Mutating a minibinder against an ABM domain-containing protein

The starting design was a 92-residue minibinder that laid two helices against an ABM domain-containing protein from Oceanospirillaceae. All structures here were modelled, so every effect on binding is a prediction rather than a measurement.

Target sequence: MIRVLIERNIMDGLEDIYEESVRNILQSAIQAPGFLAGESMKDASNPLRRLTLSKWRSIQDWNNWNNSNQRTELMYKIDPMLSEPEKITILEHA

Starting binder sequence: HHHHHSEEEEEKMLRYLENLFVFERVLNKLVELFIKGKGDKERVKKNIEMTIERLEELMEELKKFDDEEVNKIVEIAEEKVEAIKDFLKKNQ

Modelled complex:
């Protein structure tokens, strides 16, 4: 069991479009093999900084989703809204 | 000159073209913010410039397919980008 933290910085004025796009990618991830849970959050001190925390059965299941055509297609809508590339951190229980 | 693309090449070309349209939508929104004076003016301007750079890179990739119809679409996008650049210079 692993957790995946995704950090994104979005450009000014794109908050509503970003939030819709993140809901769509999370709705798609729910159907992916090995998905256990996910939530989208924003930094209370910097609302342009957005986070997604997800839980997966295995790193292999995460890699299969991360490299899928389905995620790639959905990311085409998100990537243009980012002021810098997303940062993905894979977390294991200590 | 017309090029015949493989099915895989055509799918890639169409995905890049869709990506161009998404970047244009982002650019339009950012320019709107700049005109209305919403958000941090310097940050919005920097975001416009970055979006233009990414659009120009994508337009160069699209030209590599050497597709007559896609090249017409790219030419229109280039003209729009140049108009926005000129607008930004005049409205510093």
């Amino acid at each position: 069991m692993i957790r995946v933290l995704i950090e994104r910085n979005i450009m000014d004025g794109l908050e509503d479009i970003y939030e819709e796009s993140v809901r769509n990618i999370l709705q798609s991830a729910i159907q992916a093999p090995g998905f256990l849970a996910g939530e989208s959050m924003k930094d209370a001190s910097n609302p342009l900084r957005r986070l997604t925390l997800s839980k997966w059965r295995s790193i292999q299941d995460w890699n299969n989703w991360n490299n899928s055509n389905q995620r790639t297609e959905l990311m085409y809508k998100i990537d243009p809204m980012l002021s810098e590339p997303e940062k993905i951190t894979i977390l294991e229980h200590a | 000159h017309h090029h015949h693309h493989s099915e895989e090449e055509e799918e890639k070309m169409l995905r890049y073209l869709e990506n161009l349209f998404v970047f244009e939508r982002v650019l339009n929104k950012l320019v709107e913010l700049f005109i209305k004076g919403k958000g941090d003016k310097e940050r919005v301007k920097k975001n416009i410039e970055m979006t233009i750079e990414r659009l120009e890179e994508l337009m160069e990739e699209l030209k590599k397919f050497d597709d007559e119809e896609v090249n017409k679409i790219v030419e229109i996008a280039e003209e729009k980008v140049e108009a926005i650049k000129d607008f930004l210079k005049k409205n510093q």

Binder helix 1 ran along a helical stretch of the target, with R15, N19, V22 and F23 covering target E73, Y76 and P80. Further along, binder V26, K29, L30 and L33 met the target loop spanning M11 to L14. Helix 2 reached target D12 through R43, V44 and N47, and the region from target D79 to S83 through M50 and R54. Each round mutated the parent, meaning the best design so far.

The first round tried Y16E, at a helix 1 tyrosine with no stable contact to the target. The mutation was predicted to impair binding. Glutamate found no partner either, so the contacts leave the loss unexplained.

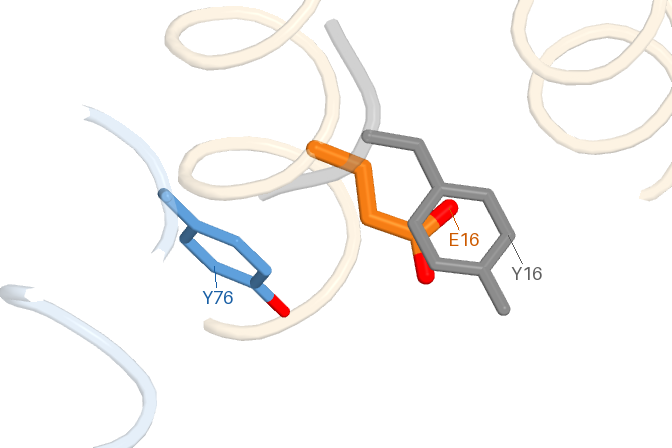
Binder Y16E near target Y76, with the old side chain in gray, the new one in orange and target residues in blue. Only one of the repeated predictions is pictured each time, with dashes for its possible hydrogen bonds; only those that persist from model to model count as bonds in the text.

E11W replaced a helix 1 glutamate that also lacked a lasting target contact. Computed binding was essentially unchanged. The tryptophan lay against target E73, but an indole beside a charged side chain probably buries little useful surface.

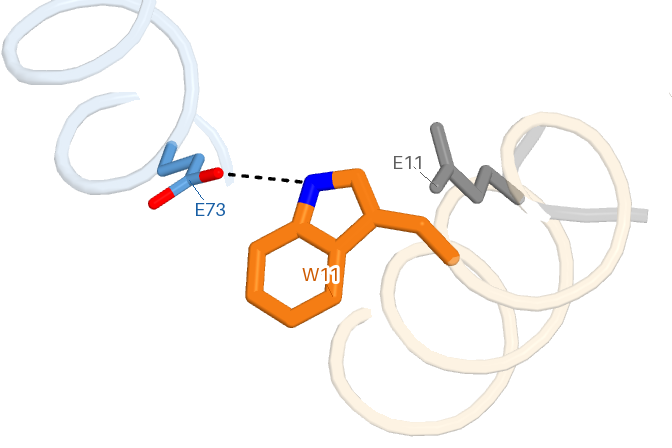
Binder E11W with target E73.

R43Q changed the helix 2 arginine that packed against target D12 and formed a salt bridge with it. The modelled interface deteriorated. Glutamine did not hold on to the target, and binder L33, V44 and N47 lost their contacts with D12 too. The charge pair may steady that aspartate for its other partners.

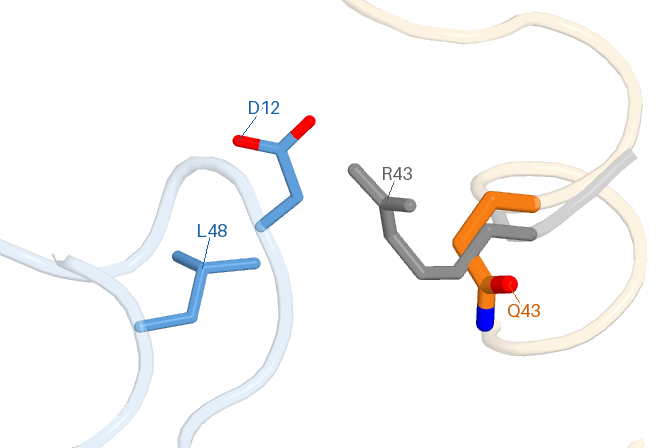
Binder R43Q with target D12 and L48.

R54E reversed the charge of a helix 2 residue that hydrogen-bonded to the backbone of target D79 and L82. Predicted binding stayed about level. The binder shifted, bringing E54 against target Y76, N19 into a hydrogen bond with target K77, and F23 onto both. Binder R15 left Y76, while V22 and F23 left P80, so gains and losses may have cancelled.

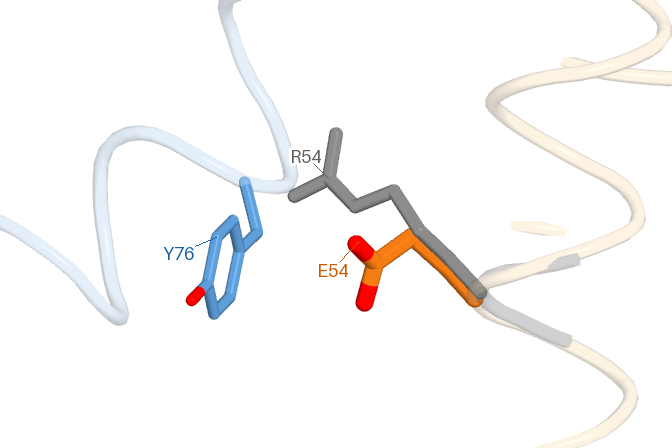
Binder R54E with target Y76, the old binder superposed on the new pose.

R43Y put an aromatic ring in place of the arginine paired with target D12. Computed binding went down sharply. The tyrosine settled against target S83 in a shifted pose. Binder F23 gained target Y76 and V26 gained M81, but R15, V22 and L33 lost Y76, P80 and D12, respectively. As with glutamine, losing the positive charge is a likely cause, perhaps compounded here by the ring's bulk.

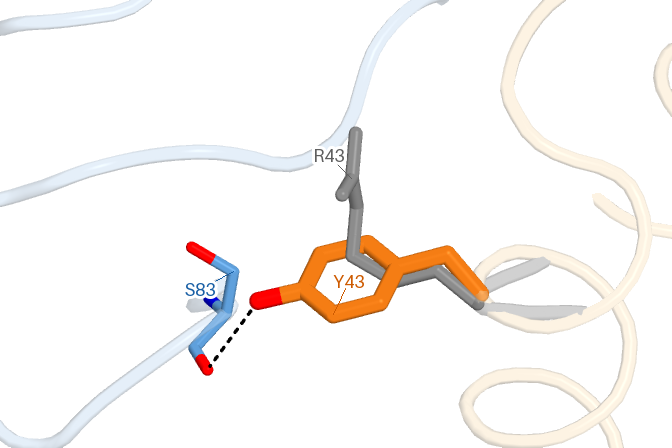
Binder R43Y with target S83, the old binder overlaid on the new pose.

R54L exchanged the arginine bonded to the target's D79 and L82 backbone for a hydrophobic residue. The modelled interface was neither better nor worse. Leucine rested on target Y76, and the binder moved much as with glutamate, gaining the same N19 and F23 contacts while R15 lost target E73 and Y76 and V22 lost P80. R54 seems to help select a pose without being essential to predicted binding.

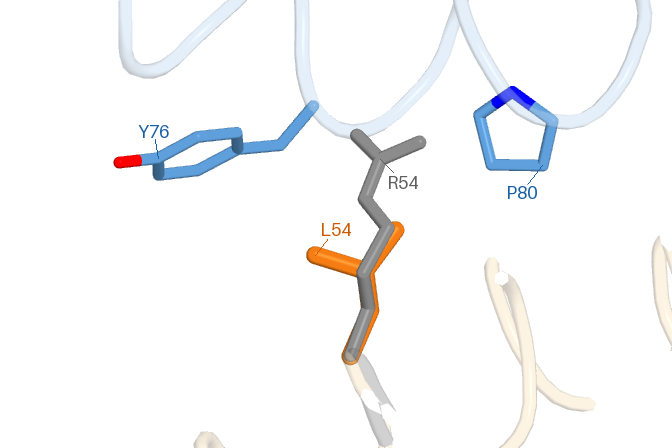
Binder R54L with target Y76 and P80, the old binder superposed on the new pose.

V26W enlarged the helix 1 valine that sat against target L14 and P80. This was predicted to impair binding severely. The binder could no longer be placed reliably, suggesting that there is too little room for an indole where the target's loop and helix meet.

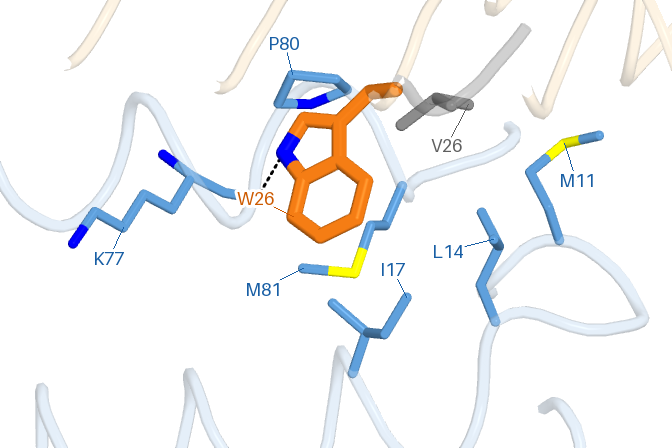
Binder V26W with target M11, L14, I17, K77, P80 and M81.

D40Q altered a binder loop residue that only grazed target D12. Computed binding fell steeply. Glutamine made no persistent contact, and binder L33, V44 and N47 all lost their hold on D12. Aspartates often organize turns and the starts of helices, so D40 may help position these neighbors.

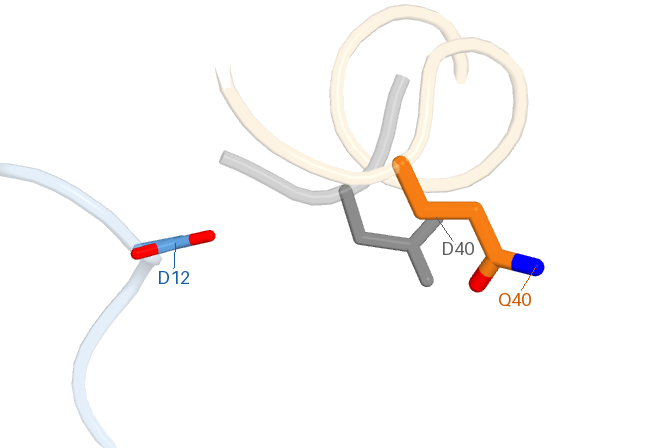
Binder D40Q with target D12.

K29R substituted arginine for the helix 1 lysine lying against target L14. The modelled interface improved, and this design became the parent. Arginine kept L14, reached target I17, hydrogen-bonded to the backbone of G13 and formed a salt bridge with D16. Its longer reach and broad guanidinium group probably let it serve the backbone and the acid together.

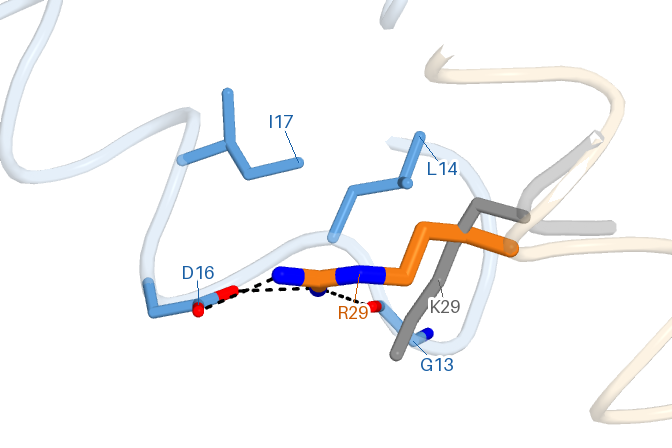
Binder K29R with target G13, L14, D16 and I17.

On the new parent, V26M lengthened the valine touching target L14 and P80. Computed binding went down. Methionine reached target I17, P80 and M81 but gave up L14, and the binder shifted. Binder N19 gained target K77 and F23 gained Y76 and K77, while R15 lost E73 and Y76 and V22 lost K77. Taken with tryptophan, this suggests that the site prefers a compact side chain.

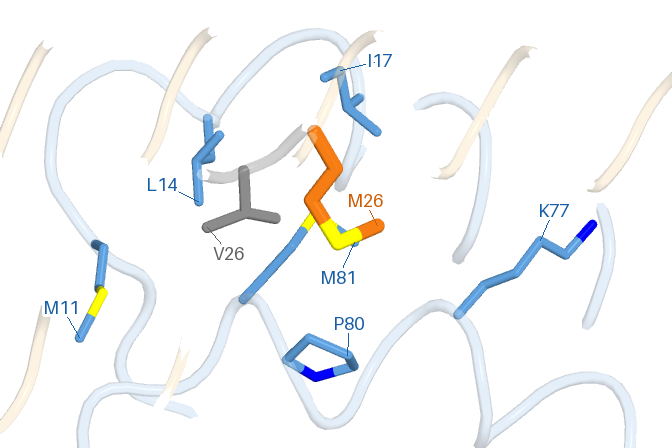
Binder V26M with target M11, L14, I17, K77, P80 and M81.

K45R changed a helix 2 lysine that had no regular contact with the target. No real change in binding was predicted. Arginine was similarly unengaged, as might be expected for a conservative swap outside the interface.

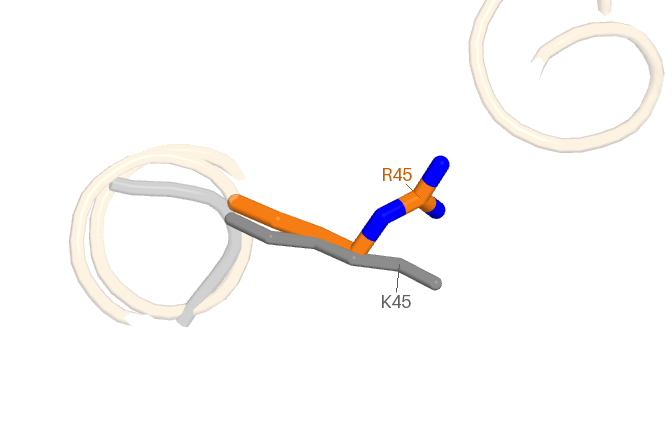
Binder K45R, with no target residue near enough to draw.

V44R introduced a charge at the helix 2 valine packed against target D12. The modelled interface deteriorated, even though the arginine formed a salt bridge with D12. Binder L33 lost that aspartate, L30 moved from target M11 to L14, and M50 picked up M11. With R43 already nearby, another arginine may have disturbed the packing more than its charge repaid.

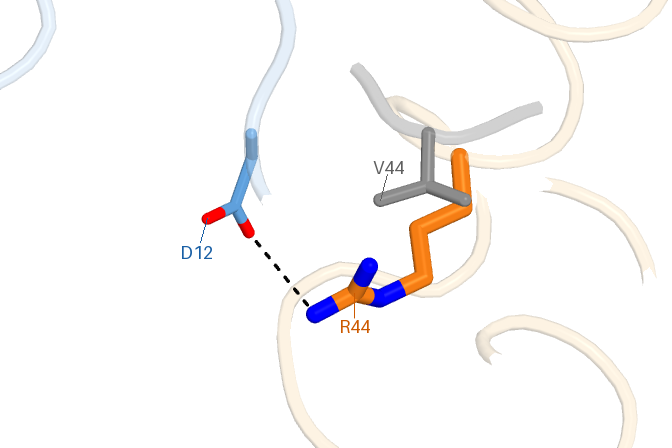
Binder V44R with target D12.

D40Y placed a tyrosine at the loop position that lightly brushed target D12. It was predicted to impair binding. Tyrosine touched D12 just as faintly, so direct contacts offer no explanation, though the result again fits a structural role for the binder's aspartate.

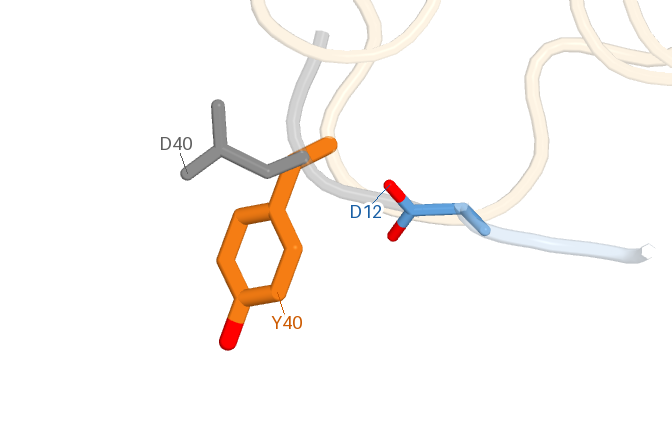
Binder D40Y with target D12.

N19Q added a methylene to the helix 1 asparagine resting on target Y76. Computed binding went up, and the mutation joined K29R in the parent. Glutamine kept the packing and added a hydrogen bond to the Y76 backbone, which the extra length presumably brought within reach. This apparently outweighed the loss of contact between binder R29 and target I17.

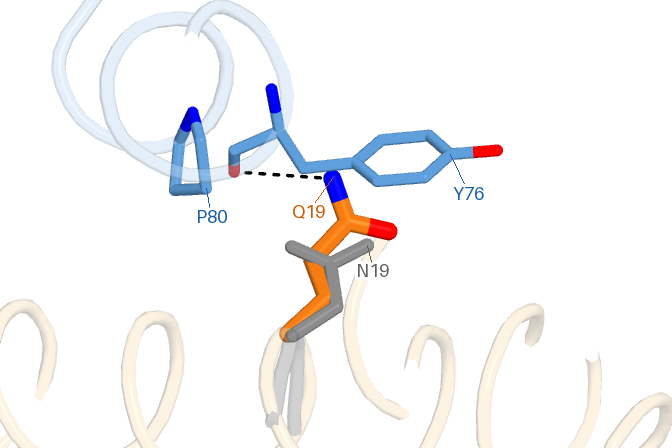
Binder N19Q with target Y76 and P80.

E11W was then tried on this parent, where the glutamate still had no consistent target partner. The modelled interface held steady. This time the tryptophan made no stable contact at all, suggesting that its earlier contact with target E73 was incidental.

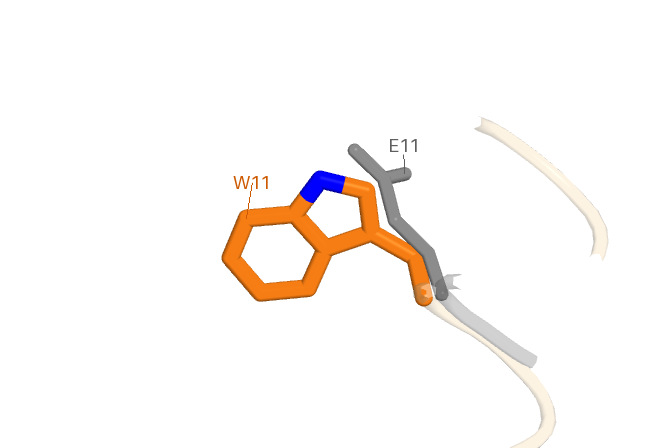
Binder E11W, with no target residue within drawing range.

R29F replaced the arginine engaging target G13, L14 and D16. Computed binding dropped heavily, and no dependable pose emerged. Phenylalanine can supply neither the hydrogen bond nor the salt bridge, and its rigid ring may fit poorly where the flexible, basic lysine and arginine were both accommodated.

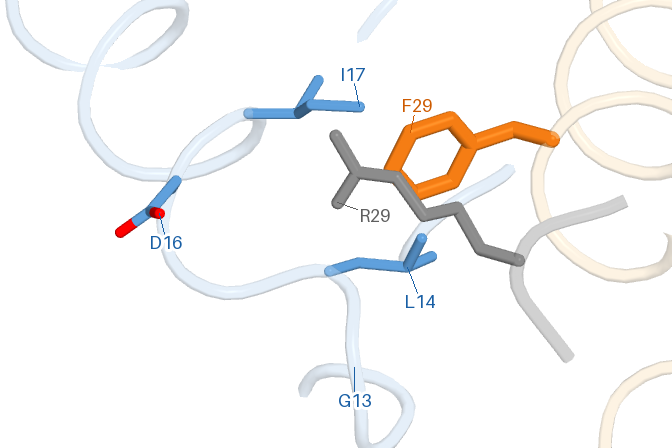
Binder R29F with target G13, L14, D16 and I17.

R15L changed the helix 1 arginine that packed against target E73 and Y76 and formed a salt bridge with E73. The mutation was predicted to improve binding and was kept. Leucine retained the packing on both residues, and binder Y16 now touched Y76 as well. Nonpolar cover for that ring seems to have been worth more than the charge pair.

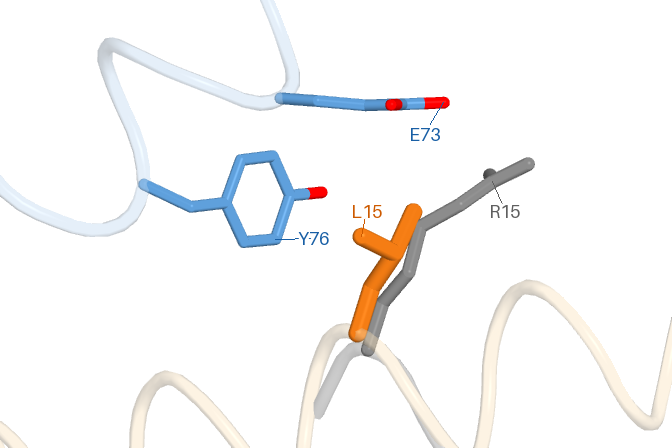
Binder R15L with target E73 and Y76.

The best design overall carried R15L+N19Q+K29R. Its modelled interface was confidently placed, and its predicted binding was far better than that of the starting design.

Final binder sequence: HHHHHSEEEEEKMLLYLEQLFVFERVLNRLVELFIKGKGDKERVKKNIEMTIERLEELMEELKKFDDEEVNKIVEIAEEKVEAIKDFLKKNQ

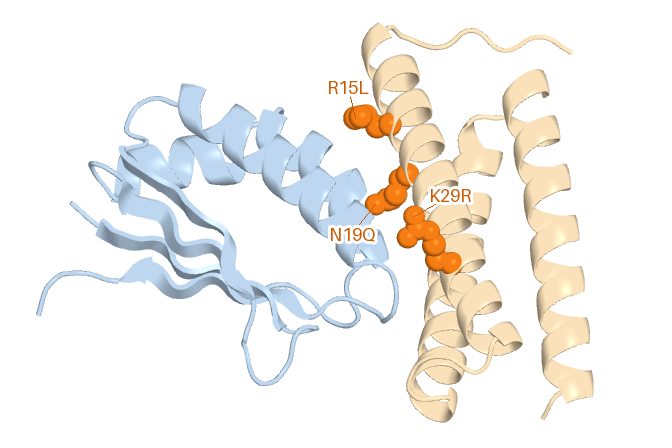
The final complex, with the target in pale blue, the binder in pale orange and the side chains that differ from the start as orange spheres.

Along the target's helical stretch, the predictions favor close packing around Y76 and P80. Binder position 15 did better with leucine than arginine, position 16 with tyrosine than glutamate, and position 19 with a glutamine that reaches the Y76 backbone. Binder V22 and F23 cover P80, and position 26 is best left as a compact valine between target L14 and P80.

At the target's loop, the predictions favor well-placed polar groups: arginine at binder position 29 for the G13 backbone and nearby D16, and arginine at 43 for D12. These are supported by binder L30, L33, V44 and N47, with aspartate retained at loop position 40. Positions 11, 45 and 54 tolerated the substitutions tried without a predicted gain. The changes to avoid are larger side chains at 26, an aromatic ring at 29, loss of the charge at 43, replacement of D40 and an extra arginine at 44.